A histidine, with a tyrosine beside it, sits on a helix next to a short strand rich in arginine. This is the site we are studying on a DUF5615 domain-containing protein from Nitrospira, and our binder is an 86-residue minibinder. Every structure here is computed, and every gain, loss or tie is a calculated estimate with no measurement behind it.

Target sequence: MKFLLDVCCSSHSLRRLLVECGHDVRLVSETDPRASDETVLAMAHEEGRVVITEDKDFGELIAVQRRPHSGIIRFLELSVSEQVTAMQEVLSHYRSELELRAVMVVTRGRIRVRPRT

Starting binder sequence: QVEEIFRASSLRDEEELLEILRLFLRALRESGGKIVAFSFRVIERDDGPQYTIFFRVPGGVRGMVEFDSEEDMEKAARLLEERLRQ

Folding the sequences together gives this model.
Amino acid sequence: MKFLLDVCCSSHSLRRLLVECGHDVRLVSETDPRASDETVLAMAHEEGRVVITEDKDFGELIAVQRRPHSGIIRFLELSVSEQVTAMQEVLSHYRSELELRAVMVVTRGRIRVRPRT
Amino acid sequence: QVEEIFRASSLRDEEELLEILRLFLRALRESGGKIVAFSFRVIERDDGPQYTIFFRVPGGVRGMVEFDSEEDMEKAARLLEERLRQ
Repeated sequence: MKFLLDVCCSSHSLRRLLVECGHDVRLVSETDPRASDETVLAMAHEEGRVVITEDKDFGELIAVQRRPHSGIIRFLELSVSEQVTAMQEVLSHYRSELELRAVMVVTRGRIRVRPRT
Repeated sequence: QVEEIFRASSLRDEEELLEILRLFLRALRESGGKIVAFSFRVIERDDGPQYTIFFRVPGGVRGMVEFDSEEDMEKAARLLEERLRQ
């Protein structure tokens, strides 16, 4: 799959996991590190990339402003190692929902999955 | 990578749960893997929660067990922790 890692989620460990699993990964930090959330979302959607972020503002862009997107994974209050573990779980068992461009909010004890509307 | 899913639904007692866990753990051992971690998550979708235990071995996530209730997942978690504490 194709991913765009927001600046807050561009850890070496998370990027390495995705690349080693054969995914196409872009980093906002290496493309336009000052890009607004609106710009990040538009860049990701243009290329069919799932956004990986910690930022709640993407929820506003999608739910209230109804901007188009190609899927979002938001990590909430997770360490880098916890993000890597959760990403492995999502890719191993929920990839079909991610391919349907679901919005996922991931916390230590929960994965909330909402279909794209 | 092993992508097997075991389902523990409508369990009546602990013996049925132990049977499912034993079958899963045996499959992992036969694949040459040792469990290095497991996690518990509630997967929330529009049609309700799914109570899940994920198992990880060297090389990534190897499988999961789905439960119909939080109580069944918690029983499984306690039994699993007892068996791995050895």

In the starting model, the binder's second strand pairs with the target's backbone from Gly109 to Val113. Side chains from this and neighbouring binder strands meet the target helix bearing Glu89, His93, Tyr94 and Glu97. Each trial makes one edit to the running best, initially the starting design.

What happens if we shorten a side chain on the binder's second strand with p.Ile43Val? The variant ranks worse than the running best. Valine still rests against the target's Tyr94 and Ile111, but with one carbon fewer it probably fills that hydrophobic space less well. Elsewhere, binder Arg41 loses touch with target Ala86, while binder Glu3 and Ile5 pick up contacts with the target helix. Ile43 stays.

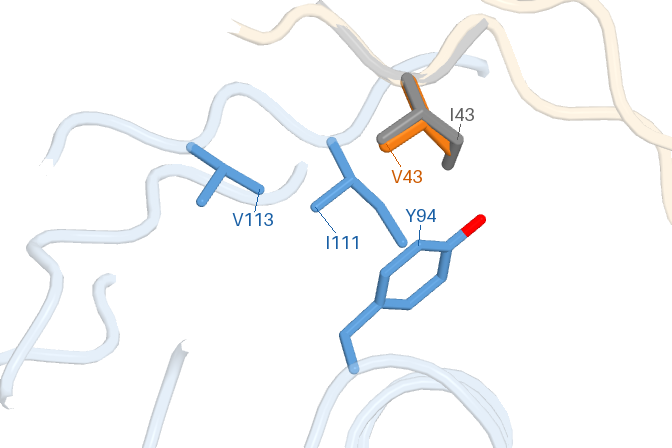
The edit p.Ile43Val near Tyr94, Ile111 and Val113, with the old side chain in gray, the new one in orange and target residues in blue. These views use one predicted model apiece and draw its polar contacts as dashes; some don't hold up in repeat predictions, and the text doesn't count them.

How does p.Arg45Met fare, in the loop just beyond that strand? It scores far below the running best. The arginine lies against target Tyr94 and forms a salt bridge with target Glu97, whereas the methionine variant cannot be placed reliably on the target. Methionine is long and flexible but uncharged, so the missing salt bridge is a plausible cause.

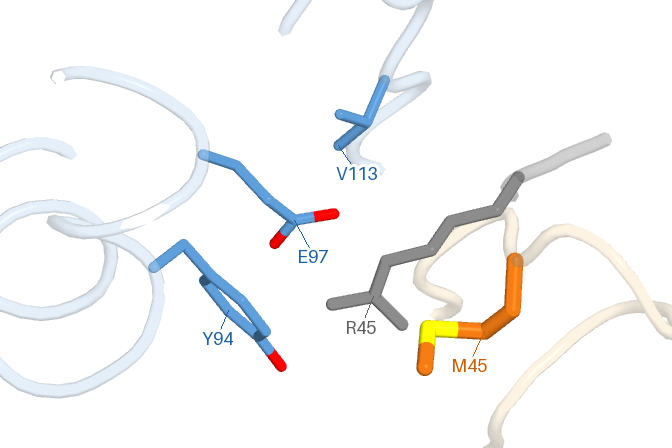
The edit p.Arg45Met laid onto the earlier design's pose, with target Tyr94, Glu97 and Val113.

Back on the second strand, what does an extra carbon do in p.Val42Leu? The edit is predicted to destabilize the complex. Leucine keeps valine's backbone hydrogen bonds to target Gly109 and Ile111 and adds contact with target Arg110, while binder Arg56 gains a hydrogen bond to target Gln88. These contacts do not explain the decline. Valine branches right next to the backbone, a shape that favors strands, and that may be what counts here.

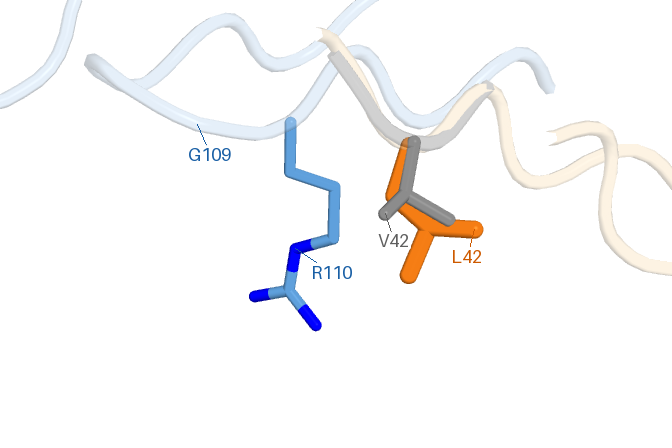
The edit p.Val42Leu beside target Gly109 and Arg110.

And what if the same position takes a charge, with p.Val42Arg? This ranks far worse, and the model offers no dependable arrangement of the two proteins. Valine's backbone is part of the strand pairing, close to target Arg110. An arginine here could both repel that residue and, like leucine, give up valine's preference for strands. We keep Val42.

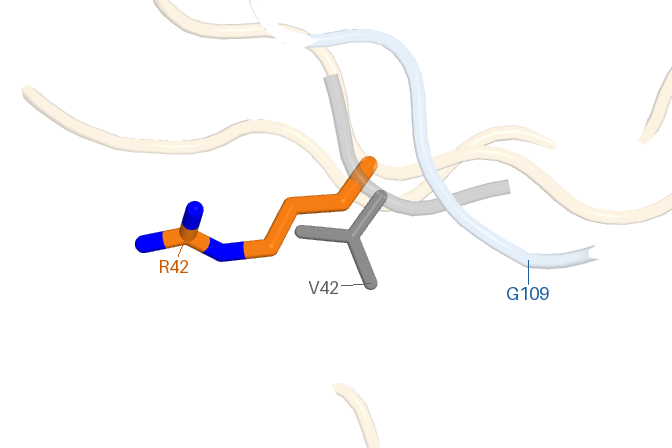
The edit p.Val42Arg superimposed on the earlier design's pose, near target Gly109.

On the binder's fourth strand, what follows from exchanging hydrophobic residues with p.Met64Leu? The edit is predicted to stabilize the complex, and this variant becomes the running best. Both side chains lean on target His93, but leucine is less flexible and may give the ring a better-defined surface. The surroundings shift too: binder Val2, Val42 and Arg56 gain contacts with target Ser92, Arg110 and Gln88, respectively, while binder Phe54 leaves His93 and binder Val61 leaves Gln88. The benefit may therefore extend beyond the edited position.

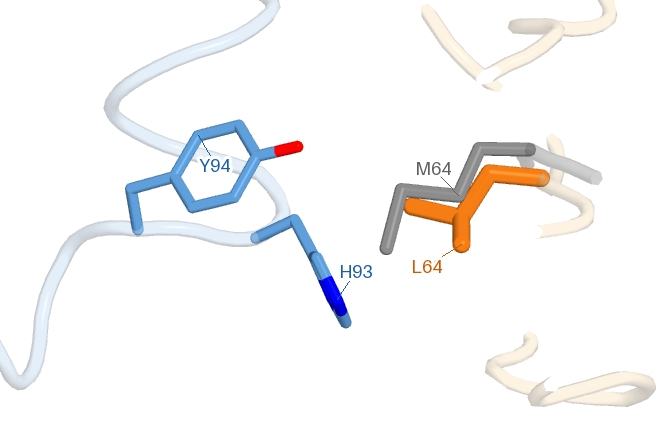
The edit p.Met64Leu alongside target His93 and Tyr94.

With Leu64 in place, what comes of reversing a loop charge through p.Arg45Asp? The variant scores far below the running best. Binder Arg45 touches target Glu97 and pairs with its charge; with aspartate, the complex has no trustworthy pose. A short acidic side chain cannot supply that salt bridge and would be expected to repel the glutamate.

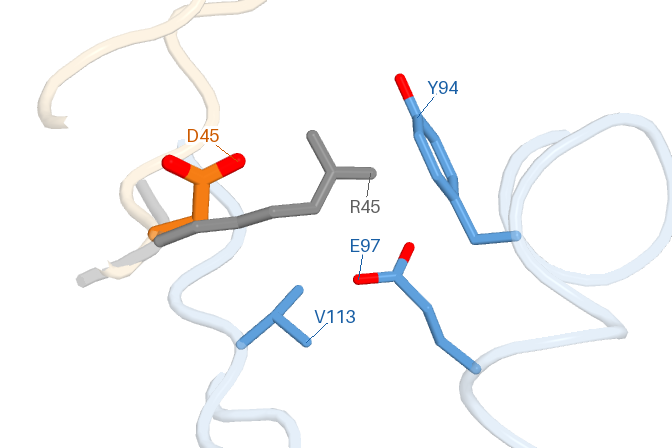
The edit p.Arg45Asp overlaid on the earlier design's pose, with target Tyr94, Glu97 and Val113.

What about removing a charge from the binder's first strand, with p.Arg7Asn? It ranks about level with the running best. Neither arginine nor asparagine makes a lasting contact with the target, which fits the indifference, and binder Val61 regains its contact with target Gln88 to no evident benefit. The edit is not carried forward.

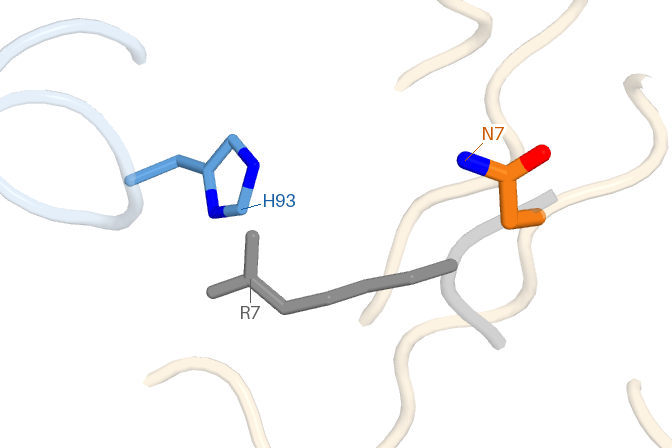
The edit p.Arg7Asn, with target His93.

How does the fourth strand respond to p.Leu64Arg? The edit is predicted to destabilize the complex greatly. Leucine sits against target His93, but with arginine the binder's placement becomes uncertain, so we have no new contacts to read. A long, charged side chain is probably a poor substitute for a compact hydrophobic surface beside that ring.

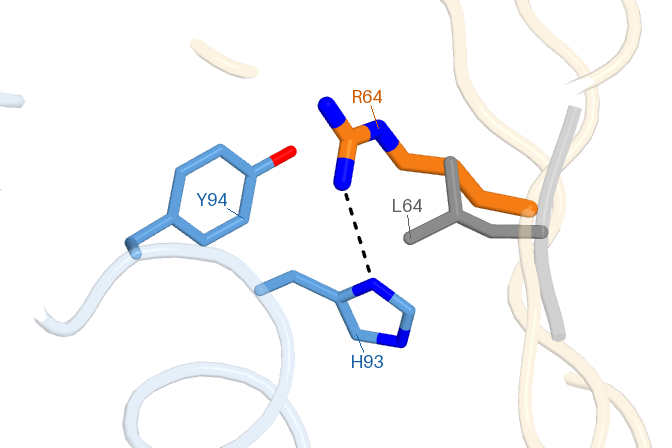
The edit p.Leu64Arg next to target His93 and Tyr94.

What should we expect from p.Glu3Ser, in the loop at the start of the binder? It scores above the running best and takes its place. Neither residue touches the target consistently, and the only contact change is that binder Glu44 stops resting on target Arg110, though their salt bridge remains. The contacts leave this gain unexplained. We now carry both Ser3 and Leu64.

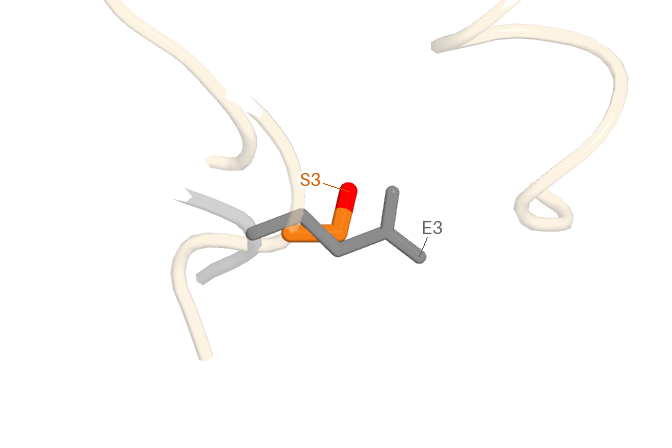
The edit p.Glu3Ser, with no target residue close enough to be drawn.

How does p.Val42Arg behave in this updated binder? It again ranks far worse, with no convincing pose. The valine it replaces now lies against target Arg110 as well as making backbone hydrogen bonds to target Gly109 and Ile111. Crowding and repulsion between the arginines are a reasonable guess, and the edits adopted since the earlier attempt do not offset the loss.

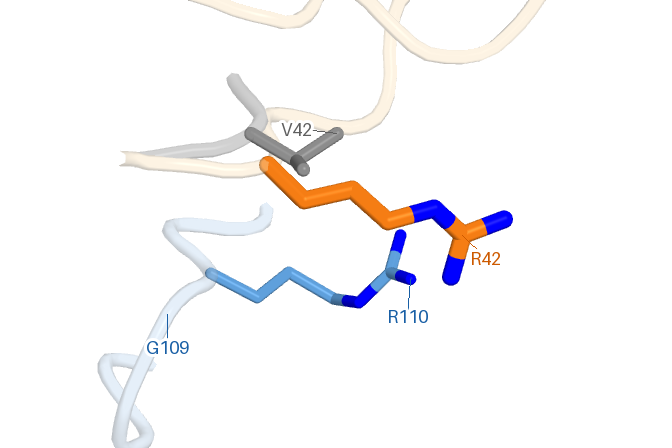
The edit p.Val42Arg placed on the earlier design's pose, near target Gly109 and Arg110.

What does a small, branched residue do in the loop after the second strand, as in p.Arg45Val? The design scores far below the running best. Binder Arg45 contributes its salt bridge to target Glu97, and with valine the model cannot settle on a complex. Valine has neither the reach nor the charge for that partner, and like methionine and aspartate, it presumably suffers from losing the pairing.

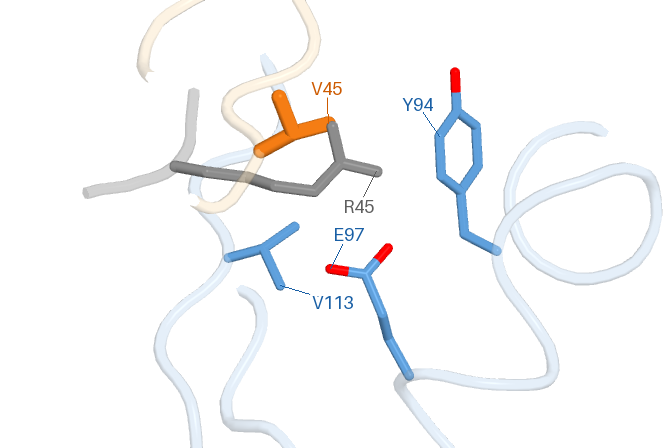
The edit p.Arg45Val set onto the earlier design's pose, with target Tyr94, Glu97 and Val113.

On the binder's third strand, where does an aromatic ring take us with p.Arg56Tyr? The edit is predicted to destabilize the complex. Arginine's hydrogen bond to target Gln88 gives way to one from tyrosine to target Glu89, and binder Val61 comes to touch Gln88. Hydrogen bonds are not all interchangeable: a flexible, positive side chain may suit this polar, acidic stretch of helix better than a rigid, neutral one. Arg56 is retained.

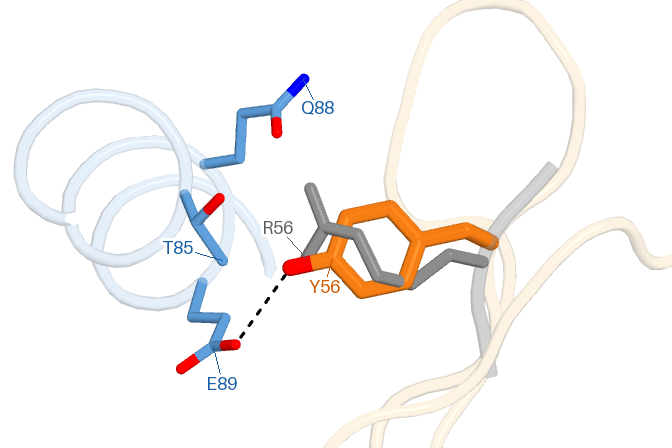
The edit p.Arg56Tyr facing target Thr85, Gln88 and Glu89.

And an aromatic ring in the loop, with p.Arg45Phe? This ranks far worse than the running best. In place of a complex with binder Arg45 bridged to target Glu97, we get no reliable pose. Phenylalanine might seem a natural neighbour for target Tyr94, but it brings no positive charge. That lack is common to every replacement tried here, which suggests that charge matters more than bulk.

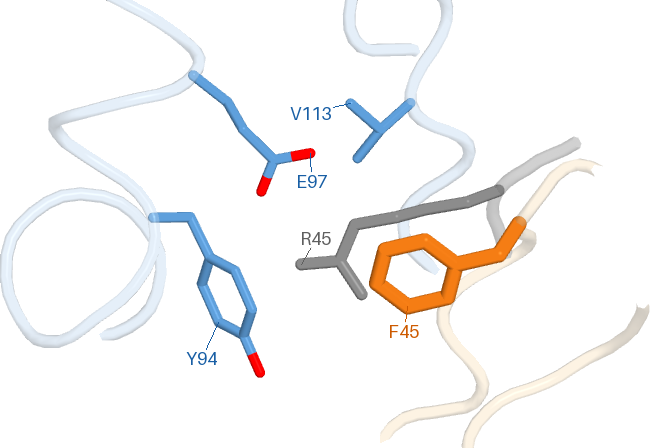
The edit p.Arg45Phe laid over the earlier design's pose, with target Tyr94, Glu97 and Val113.

What happens when the fourth strand receives a small polar residue through p.Leu64Ser? It scores below the running best. Serine keeps leucine's contact with target His93 and adds a hydrogen bond to it, while binder Phe54 touches that histidine and binder Glu44 touches target Arg112. The new bond apparently does not repay the lost hydrophobic surface. Among methionine, arginine, serine and leucine, the compact hydrophobic leucine comes out ahead.

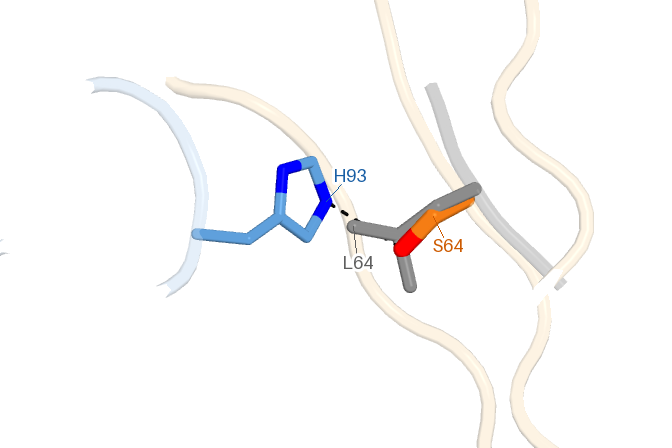
The edit p.Leu64Ser beside target His93.

Along the same strand, how does p.Val61Lys turn out? A large destabilization of the complex is predicted. Valine nestles against target Glu89 and Ser92, whereas lysine holds no persistent contact, even with that glutamate as a possible partner. Binder Val2 also parts from target Ser92, binder Arg41 parts from target Arg110, and binder Glu66 loses its hydrogen bond to target His93. Binder Arg41, Glu44 and Phe54 find other contacts, but the short valine seems to seat the sheet against the helix in a way lysine cannot.

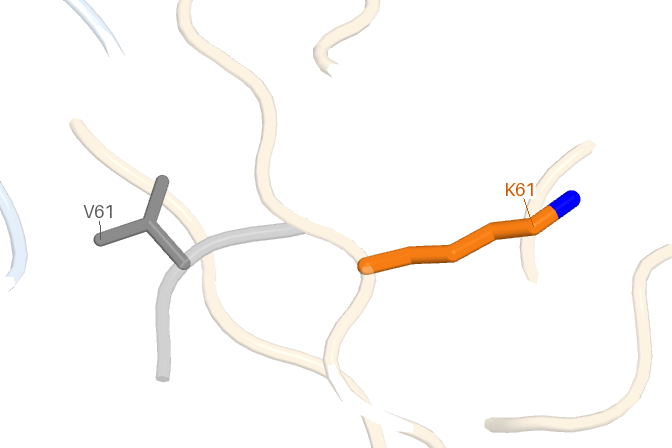
The edit p.Val61Lys with the old binder laid onto the new pose and no target residue near enough to draw.

What is the effect of p.Glu44Trp, on the binder's second strand? The variant ranks far worse. Glutamate forms a salt bridge with target Arg110, and its backbone hydrogen-bonds to target Ile111 and Val113; the tryptophan variant has no well-defined pose. Tryptophan removes the negative charge facing an arginine-rich strand, and its bulk may disturb the backbone pairing. This edit cannot separate those effects.

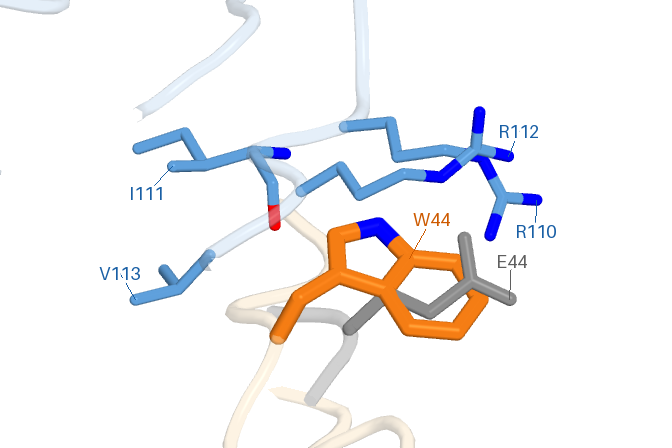
The edit p.Glu44Trp superimposed on the earlier design's pose, with target Arg110, Ile111, Arg112 and Val113.

Returning to the binder's first strand, what do we get from p.Ile5Lys? It scores below the running best. Lysine touches target His93 just as isoleucine does. Meanwhile, binder Arg41 trades contact with target Arg110 for packing against target Glu89, and binder Glu44 settles against target Arg110 and Arg112. These shifts give no clear explanation, although the result echoes position 64, where the histidine also seems to prefer a hydrophobic neighbour. Ile5 stays.

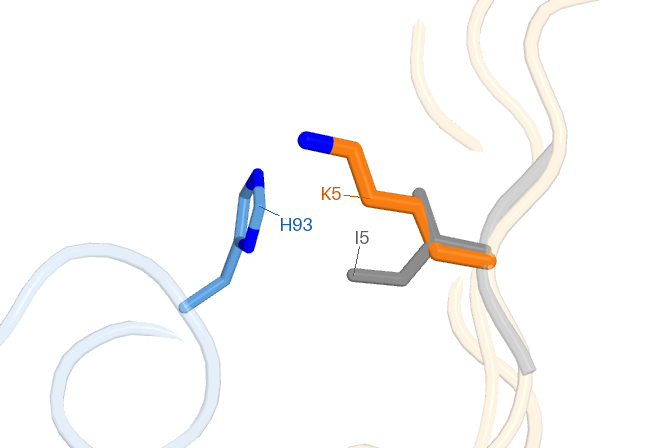
The edit p.Ile5Lys next to target His93.

The best design overall is thus p.Glu3Ser + p.Met64Leu. It ranks far better than the starting binder, and its interface is predicted with confidence.

Final binder sequence: QVSEIFRASSLRDEEELLEILRLFLRALRESGGKIVAFSFRVIERDDGPQYTIFFRVPGGVRGLVEFDSEEDMEKAARLLEERLRQ

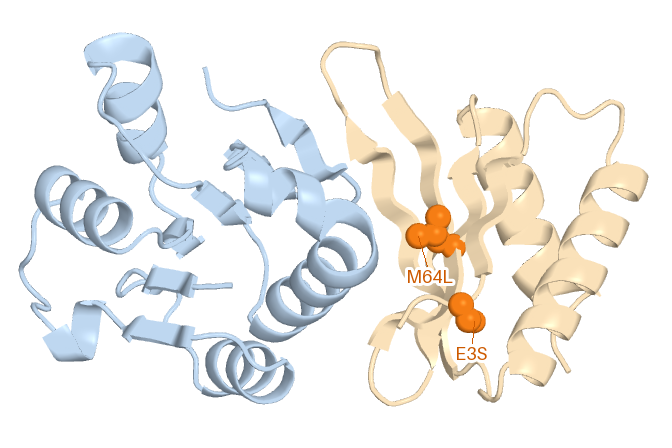
The whole final complex, with the target in pale blue, the binder in pale orange and the side chains that differ from the start as orange spheres.

So what does this target want from a binder? The predictions favor a strand that pairs with the target's backbone at Gly109, Ile111 and Val113. Along that binder strand, they favor a small, branched valine at 42, an isoleucine at 43 to fill the space by target Tyr94 and Ile111, and an acidic residue at 44 facing target Arg110. Just beyond it, they strongly favor arginine at 45, paired with target Glu97.

Against the target helix, the models prefer hydrophobic binder residues, with Ile5 and Leu64 on His93 and Val61 on Glu89 and Ser92, together with a polar Arg56 reaching Gln88. Binder Ser39 and Arg41 engage target Glu89, binder Phe54 meets target Glu89 and Tyr94, and binder Glu66 hydrogen-bonds to target His93, though no trial tests these positions directly. Serine is favored over glutamate at binder position 3 for reasons the contacts do not reveal.

The predictions argue against removing the binder's charges at 44 and 45, placing long positive side chains at 5, 42, 61 or 64, and shrinking the hydrophobic residues at 43 and 64. They also caution against judging an edit by an added contact alone, since both Leu42 and Ser64 gain an interaction with the target and still rank worse.